Student: How does a binder grip a patch of oily side chains interspersed with histidines and bordered by charges, without stranding polar groups away from water? That is the problem posed by this site on the glucose subfamily IIA component of the PTS system from Actinomycetaceae.

The target sequence is: MLEVCSPLSGTIIALEDVDDPVLAQGIVGSGIAVAPVEERWHDVVCPTDGKLLKVHPHAFIVFCPSGIGILVHLGIDTVKLRGKGFEVLKAEGDTVHKGEAIVRWDSAVTKEAGLSTSVSVIACDLPAEMLTMHTSPGNSIAREDHLYTVKSG

The starting minibinder, 68 residues long, is: DEEERRRRRSRDELADIYDLYRMIMSVYMEYLRNKRGGRRRRRSAEEWDESLLRFLQRMLRRFEAVLQ

Predicted complex (target, then binder):
């Protein structure tokens, strides 16, 4: 079983309620979203142990030894910012551990561009029944607190 | 032209998904390049590579189904 933790502090949002209909409909996979606490700067941390398969300023994928990919996507449409407001702290291919800072995010830049700051934490290519949720929409979550567990496939 | 207009509109509405597709495709292309280079790997790395390949192929199929 794989434990997936929150990459930042905030308030839990159901994934189906994020402003990107494709993410909300589970096209990438199943998961949960987090509305960040009302702070400008966030240290966005690795949600689980694995290899940093790919990292862009606004999104990264951790690939676990079990064959599961975890996507962390910062905001909605934030690819349009072309990296503004994001500082990548790790390299692609790095072995990473839960809690290690991956991206430093100035979320005010995202808000000033009129973009949502909702963070999606998605178990790629997995249906909702493969996830056991440890929290519910509306609850507060601290950075590194447990979001959900992925059953072994 | 209706199909082209529909695809252009979907691309604008799916900016994040197109970006994710490119991310996955870039990893897949790098995997293929390394395989063509004939790089010899240990047995444990071969199991990891097989798992990674399956993951990449599944994700690409999912994105392509959406993006046509």
């Amino acid at each position: 079983m794989l434990e997936v933790c929150s990459p930042l502090s905030g308030t839990i949002i159901a994934l189906e309620d994020v402003d990107d209909p494709v993410l909300a409909q589970g096209i990438v996979g199943s998961g949960i979203a987090v509305a960040p606490v009302e702070e400008r700067w966030h240290d966005v941390v690795c949600p689980t142990d694995g290899k940093l398969l790919k990292v862009h300023p606004h999104a990264f994928i951790v690939f676990c030894p079990s064959g599961i990919g975890i996507l962390v996507h910062l905001g909605i449409d934030t690819v349009k910012l072309r990296g503004k407001g994001f500082e990548v702290l790790k390299a692609e291919g790095d072995t990473v551990h839960k809690g290690e800072a991956i991206v430093r995010w100035d979320s005010a830049v995202t808000k000033e561009a009129g973009l949502s700051t909702s963070v999606s934490v998605i178990a790629c290519d997995l249906p909702a029944e493969m996830l056991t949720m440890h929290t519910s929409p509306g609850n507060s979550i601290a950075r590194e607190d447990h979001l959900y567990t992925v059953k072994s496939g | 032209d209706e199909e082209e207009r529909r695809r252009r509109r979907s691309r604008d509405e799916l900016a994040d998904i197109y970006d994710l597709y490119r991310m996955i495709m870039s990893v897949y292309m790098e995997y293929l390049r390394n395989k063509r280079g004939g790089r010899r790997r240990r047995r444990s790395a071969e199991e990891w590579d097989e798992s990674l390949l399956r993951f990449l192929q599944r994700m690409l199929r999912r994105f392509e189904a959406v993006l046509q």

Tutor: It lays two helices across the patch. Every structure and outcome we discuss is computed, with no measured affinity behind it. Each variant carries substitutions in the binder and is compared with its parent, the best design up to that point.

Student: Does the binder bind better with p.Ile17Tyr, p.Asp19Glu, p.Ile24His and p.Phe55Met?

Tutor: No, it is predicted to be far worse. In the parent, binder Ile17 and Ile24 touch target Val22 and Ile61, binder Asp19 hydrogen-bonds to target His56 and His58, and binder Phe55 nestles among target Leu53, Phe63, Gly69 and Cys124. The variant has no reliable placement, and no single substitution can be blamed.

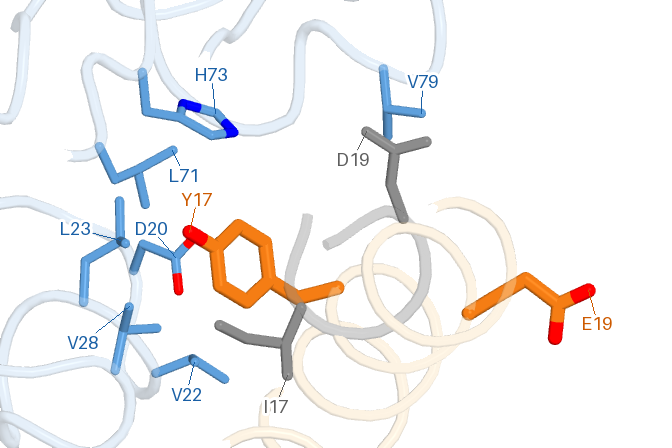
Substitutions p.Ile17Tyr and p.Asp19Glu near target Val22, His73 and Val79, with old side chains gray, new ones orange and target residues blue. Dashes in these pictures mark polar contacts in a single prediction; the description keeps to bonds found in a majority of the models.

Student: Compared with the parent, is binding improved by p.Ser26Tyr, p.Leu52Met, p.Arg58Tyr and p.Arg62Asn?

Tutor: No, predicted binding declines sharply. Both binder arginines originally form salt bridges with target Asp125, while binder Ser26 hydrogen-bonds to target Lys54 and binder Leu52 rests against target Leu53 and Phe63. Removing both positive charges may contribute, but the new contacts are too uncertain to read.

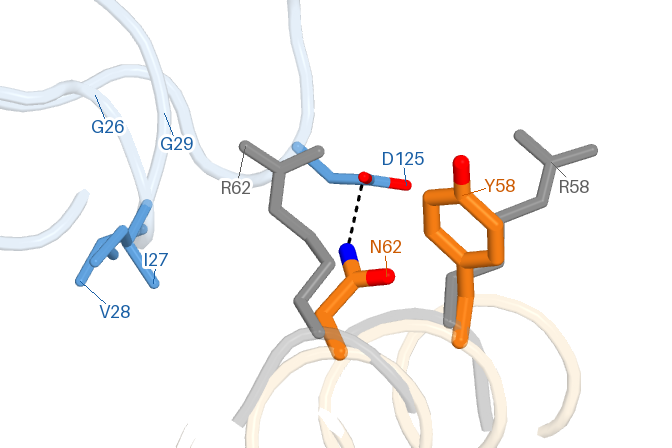
Substitutions p.Arg62Asn and p.Arg58Tyr beside target Gly26, Ile27 and Asp125.

Student: What is the expected outcome of p.Arg62Phe alone?

Tutor: Binding is likely impaired. Binder Arg62 pairs with target Asp125 and hydrogen-bonds to the backbone of target Gly26 and Ile27. Phenylalanine instead leans on target Ile27 and Val28, and binder Phe63 loses its own contact with Val28. The new packing apparently cannot repay the lost polar bonds.

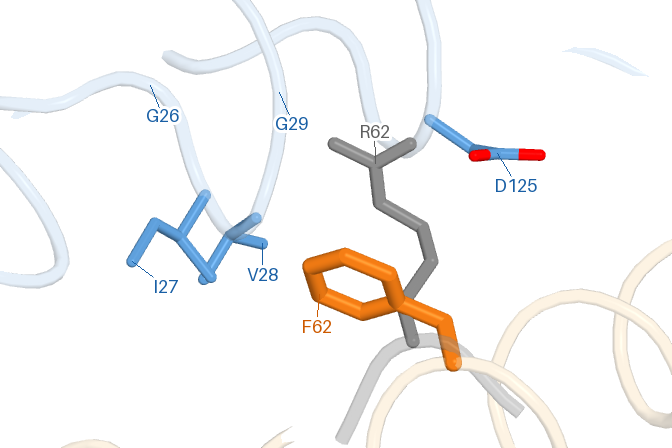
Substitution p.Arg62Phe with target Gly26, Ile27, Val28 and Asp125.

Student: Do p.Asp16Arg, p.Asp19Met, p.Ser51Glu and p.Arg62Ile make it bind better?

Tutor: No, the prediction is far worse, with no trustworthy bound arrangement. Binder Asp16 sits near target Asp20 and Asp77, so reversing its charge might look attractive, but it also hydrogen-bonds to target His73 and the backbone of Asp77. Binder Ser51 only grazes the target, whereas binder Asp19 and Arg62 supply further hydrogen bonds. Losing so many polar links together is a plausible cause.

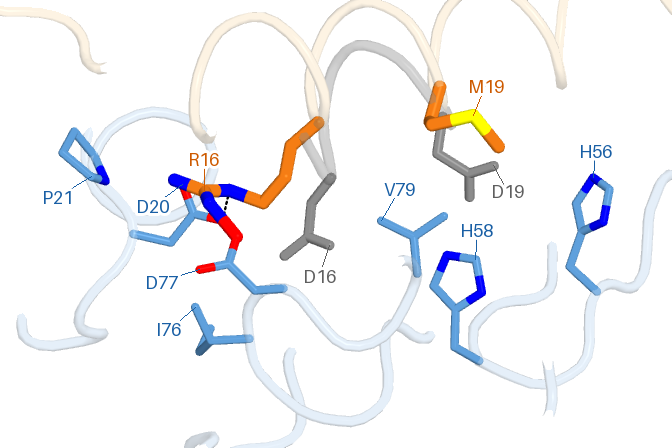
Substitutions p.Asp16Arg and p.Asp19Met near target Asp20, His56, His58 and Asp77.

Student: Against the parent, does the p.Met23Lys version show improved binding?

Tutor: No, computed binding falls steeply. Binder Met23, on the first helix, lies against target Lys54, His56, Ala59 and Ile61. The variant cannot be placed with confidence, but lysine would presumably bring a charge into this partly nonpolar spot, beside another lysine.

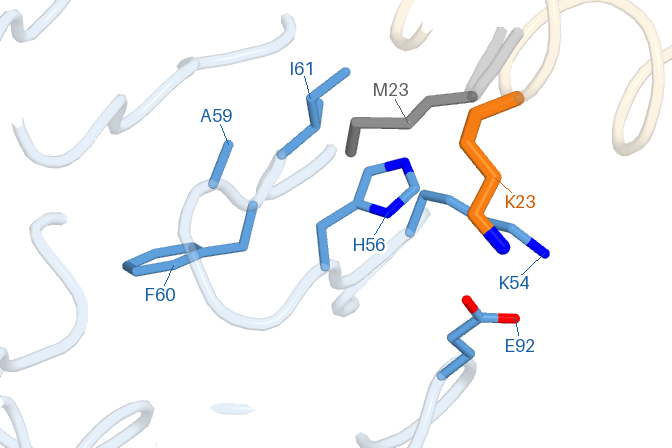
Substitution p.Met23Lys among target Lys54, His56, Ala59 and Ile61.

Student: What should I expect from p.Met59Phe?

Tutor: Binding is likely much impaired. Binder Met59, on the second helix, touches target Val28, Cys124 and Asp125. Phenylalanine retains Val28 and Cys124 but loses Asp125, and binder Asp16 stops packing against target His73. Perhaps the rigid ring shifts the binder where flexible methionine adapts.

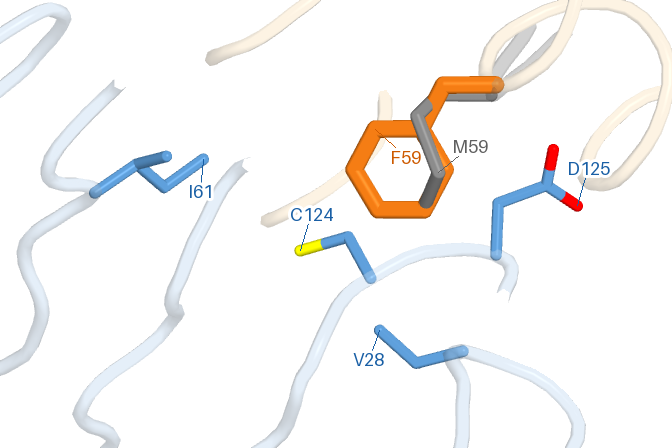
Substitution p.Met59Phe beside target Val28, Cys124 and Asp125.

Student: Is binding better with p.Leu20His?

Tutor: No, it is modelled as far worse. Binder Leu20 meets target Leu71 in a hydrophobic contact. A polar ring probably suits that surface poorly, though there is no dependable complex to confirm it.

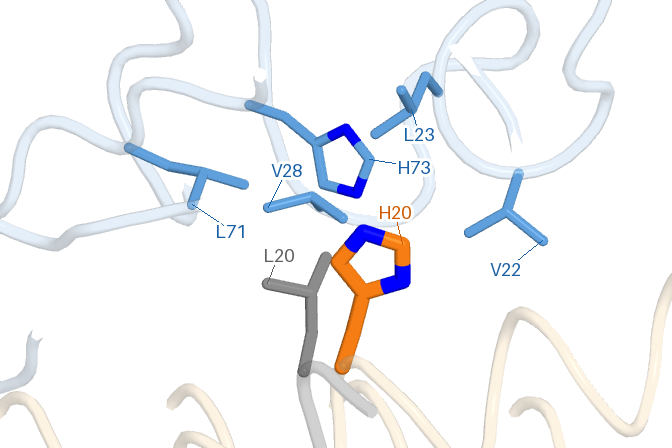
Substitution p.Leu20His near target Val22, Leu71 and His73.

Student: Do p.Leu20Arg, p.Met23Phe, p.Ser26Tyr and p.Leu52Phe improve on the parent?

Tutor: No, predicted binding drops greatly, and the binder's position becomes uncertain. A charge replaces the leucine facing target Leu71, while bulky rings replace side chains facing target Leu53, Lys54 and their neighbours. Charge burial, crowding or both could be responsible.

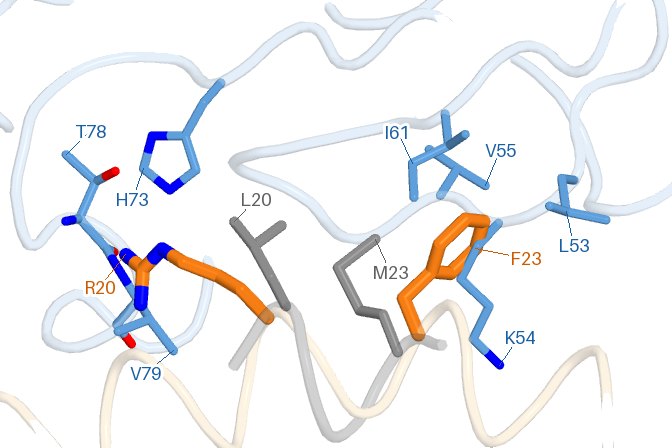
Substitutions p.Met23Phe and p.Leu20Arg, with the variant laid onto the parent's pose, near target Leu53, Lys54, Ile61 and His73.

Student: What is the expected result of p.Met23Val?

Tutor: Binding is likely severely impaired. Valine still touches target Lys54 and His56 but loses methionine's contacts with Ala59 and Ile61. Being hydrophobic seems insufficient here without the length to reach them.

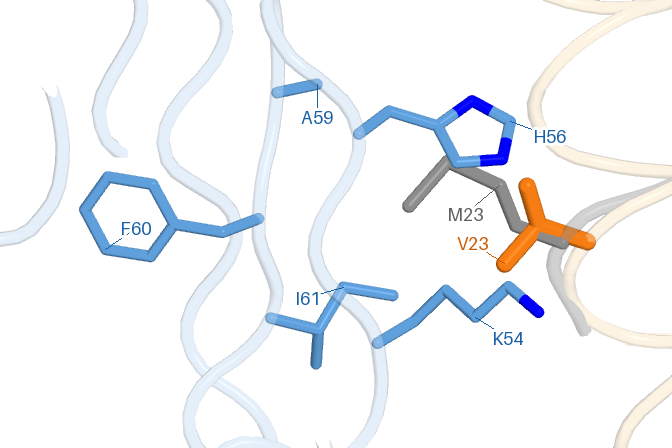
Substitution p.Met23Val with target Lys54, His56, Ala59 and Ile61.

Student: Does it bind better with p.Met23Thr?

Tutor: No, this too is predicted to be far worse. Threonine keeps contact with target Lys54 and His56 and adds a hydrogen bond to His56, yet also misses Ala59 and Ile61. Taken with valine and lysine, this suggests the position needs both reach and a nonpolar tip.

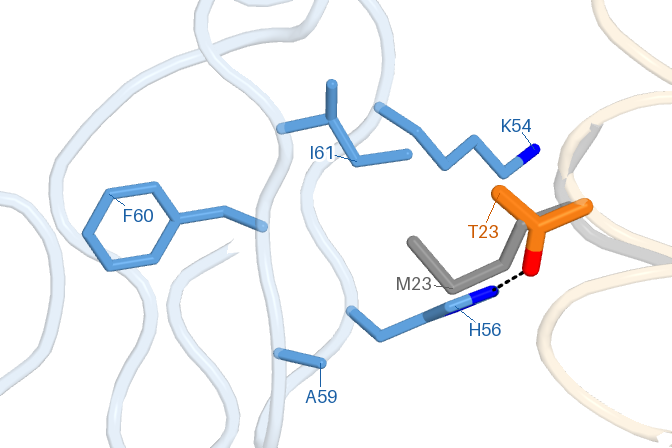
Substitution p.Met23Thr beside target Lys54, His56, Ala59 and Ile61.

Student: Compared with the parent, is binding improved by p.Val27Ala?

Tutor: Yes, predicted binding improves, and this variant becomes the parent. Alanine, on the first helix, touches target Leu53 and Lys54 just as valine does. Binder Glu30 also comes near target Glu92, which should be repulsive, so the contacts do not explain the gain. A smaller side chain may let the helix settle more comfortably.

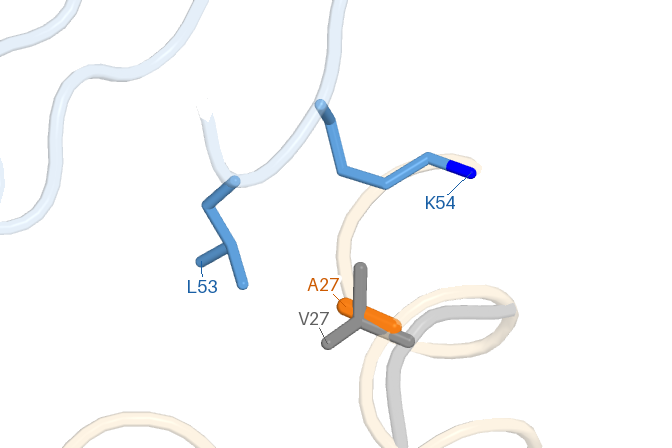
Substitution p.Val27Ala next to target Leu53 and Lys54.

Student: What outcome is expected for p.Gln68Phe on this new parent?

Tutor: Binding is likely comparable, so the substitution is not kept. At the binder's C-terminus, neither side chain makes a lasting contact with the target.

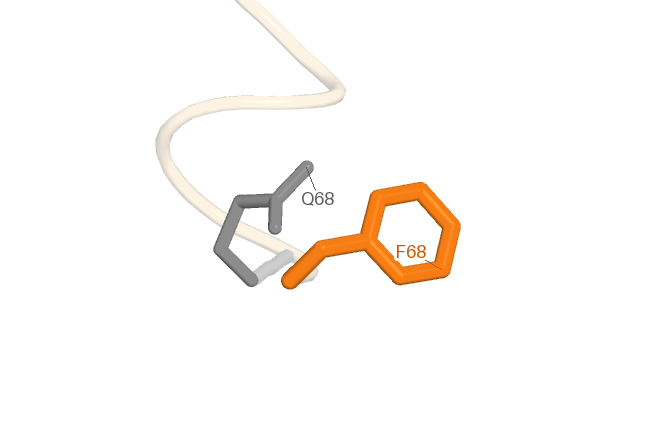
Substitution p.Gln68Phe, with no target residue close enough to draw.

Student: Does the binder do better with p.Arg58His?

Tutor: No, it is predicted to be about the same, and arginine stays. Histidine still lies against target Asp125, with a hydrogen bond replacing the salt bridge. A polar partner may be enough at this position.

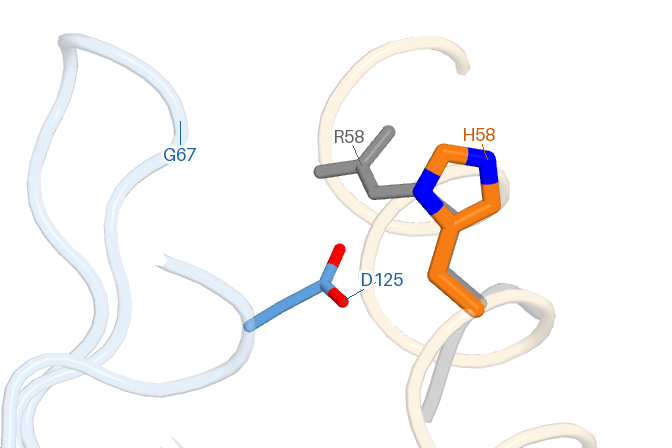
Substitution p.Arg58His with target Gly67 and Asp125.

Student: Relative to the parent, do p.Ile17Ala, p.Ile24Leu, p.Trp48Tyr and p.Ser51Lys improve binding?

Tutor: Yes, computed binding improves, and all four pass into the new parent. On the first helix, binder Ala17 keeps the contact with target Val22, and binder Leu24 only brushes target Ile61, like the isoleucine it replaces. On the second, binder Tyr48 retains target Phe63 but gives up tryptophan's contacts with Cys64 and Pro65. Binder Lys51 rests against target Ser66 and Gly67, which serine hardly reaches. That extra reach may help, but no substitution can be credited separately.

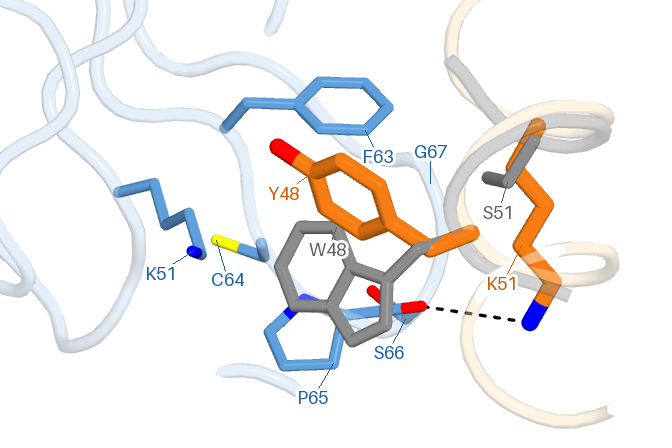
Substitutions p.Trp48Tyr and p.Ser51Lys near target Phe63, Pro65, Ser66 and Gly67.

Student: What is expected from p.Leu20Phe, p.Leu24Ser, p.Leu52Tyr and p.Leu56Asp?

Tutor: Binding is likely greatly impaired, and no convincing complex emerges. In the parent, binder Leu20 contacts target Leu71 and His73, and binder Leu52 contacts target Leu53 and Phe63. Binder Leu24 and Leu56 only skim the target, but may help hold the helices together. Enlarging the first pair and making the second polar could disturb both interface and fold.

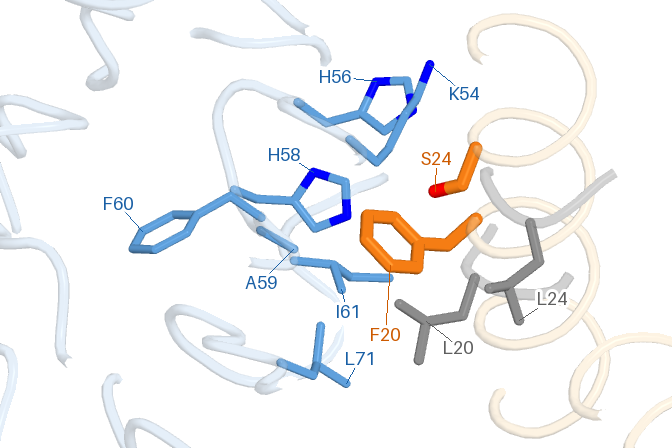
Substitutions p.Leu20Phe and p.Leu24Ser near target His56, Ile61 and Leu71.

Student: Does it bind better with p.Met59Lys?

Tutor: No, the prediction is far worse. Lysine gains a salt bridge with target Asp125 and hydrogen bonds to the backbone of target Ile27 and Val28, but loses methionine's contact with Cys124. Meanwhile, binder Arg62 loses its hold on Asp125 and its hydrogen bond to Ile27. The lysine seems to compete for partners that are already engaged.

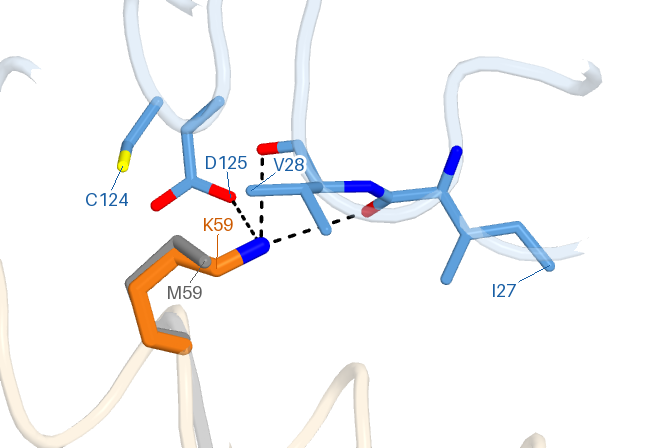
Substitution p.Met59Lys among target Ile27, Val28, Cys124 and Asp125.

Student: Is the p.Asp1Ser version an improvement on the parent?

Tutor: No, modelled binding is on a par, and the parent stands. Neither residue at the binder's N-terminus engages the target steadily.

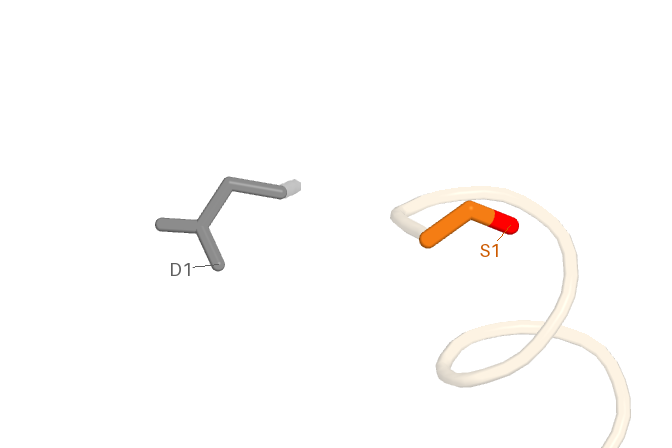
Substitution p.Asp1Ser, with the old binder laid onto the new pose and no target residue close enough to draw.

Student: What is the expected outcome of p.Arg5Ile?

Tutor: Binding is likely comparable, so arginine remains. This position lies early in the binder's first helix, where neither side chain has a consistent partner on the target.

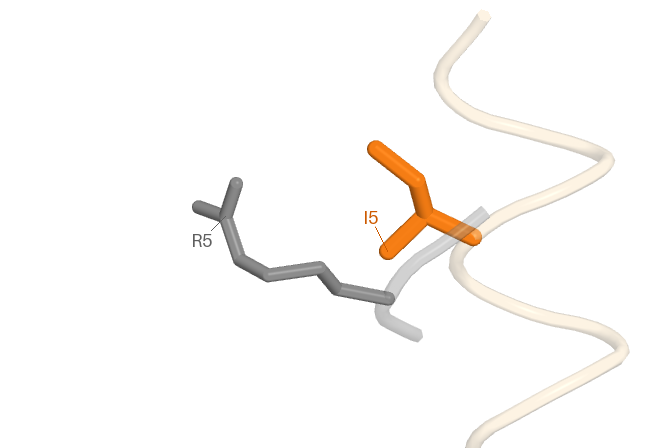
Substitution p.Arg5Ile, with no target residue near enough to show.

Student: Which design comes out best overall?

Tutor: The one combining p.Val27Ala with p.Ile17Ala, p.Ile24Leu, p.Trp48Tyr and p.Ser51Lys. It is predicted to bind better than the starting design, and its interface is modelled with confidence.

Its sequence is: DEEERRRRRSRDELADAYDLYRMLMSAYMEYLRNKRGGRRRRRSAEEYDEKLLRFLQRMLRRFEAVLQ

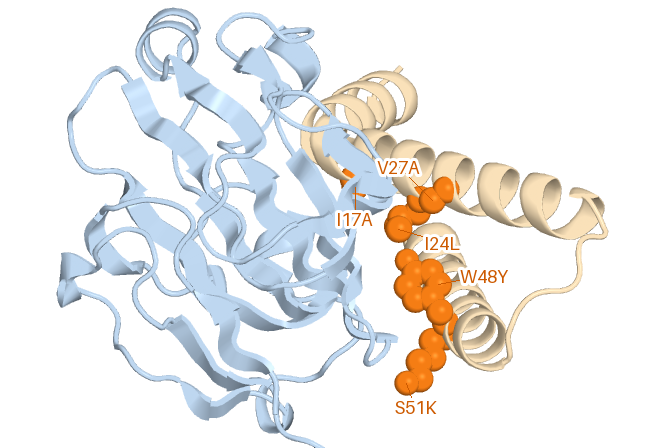
The whole final complex, with the target pale blue, the binder pale orange and side chains that differ from the start as orange spheres.

Student: So what does this target want from a binder?

Tutor: The predictions favor long, flexible, nonpolar side chains at binder positions 23 and 59, with methionines reaching target Ala59 and Ile61, and target Val28 and Cys124, respectively. They also favor binder Leu20 against target Leu71, a small Ala27 beside target Leu53 and Lys54, and binder Arg62 linking target Asp125 to the backbone of Gly26 and Ile27. Binder position 58 accepts arginine or histidine.

Other features rest on weaker evidence, because they change only in groups. Binder Tyr48, Leu52 and Phe55 cover target Phe63, with binder Lys51 reaching target Ser66 and Gly67. Binder Asp16, Asp19 and Ser26 hydrogen-bond to target His73, His58 and Lys54, respectively.

The predictions argue against shortening binder Met23, putting a rigid ring at position 59, introducing polar or charged groups at 20, 23 or 59, and trading Arg62's polar bonds for packing. They reward preserving the nonpolar fit, since a new hydrogen bond or salt bridge can cost more than it brings when existing contacts are displaced.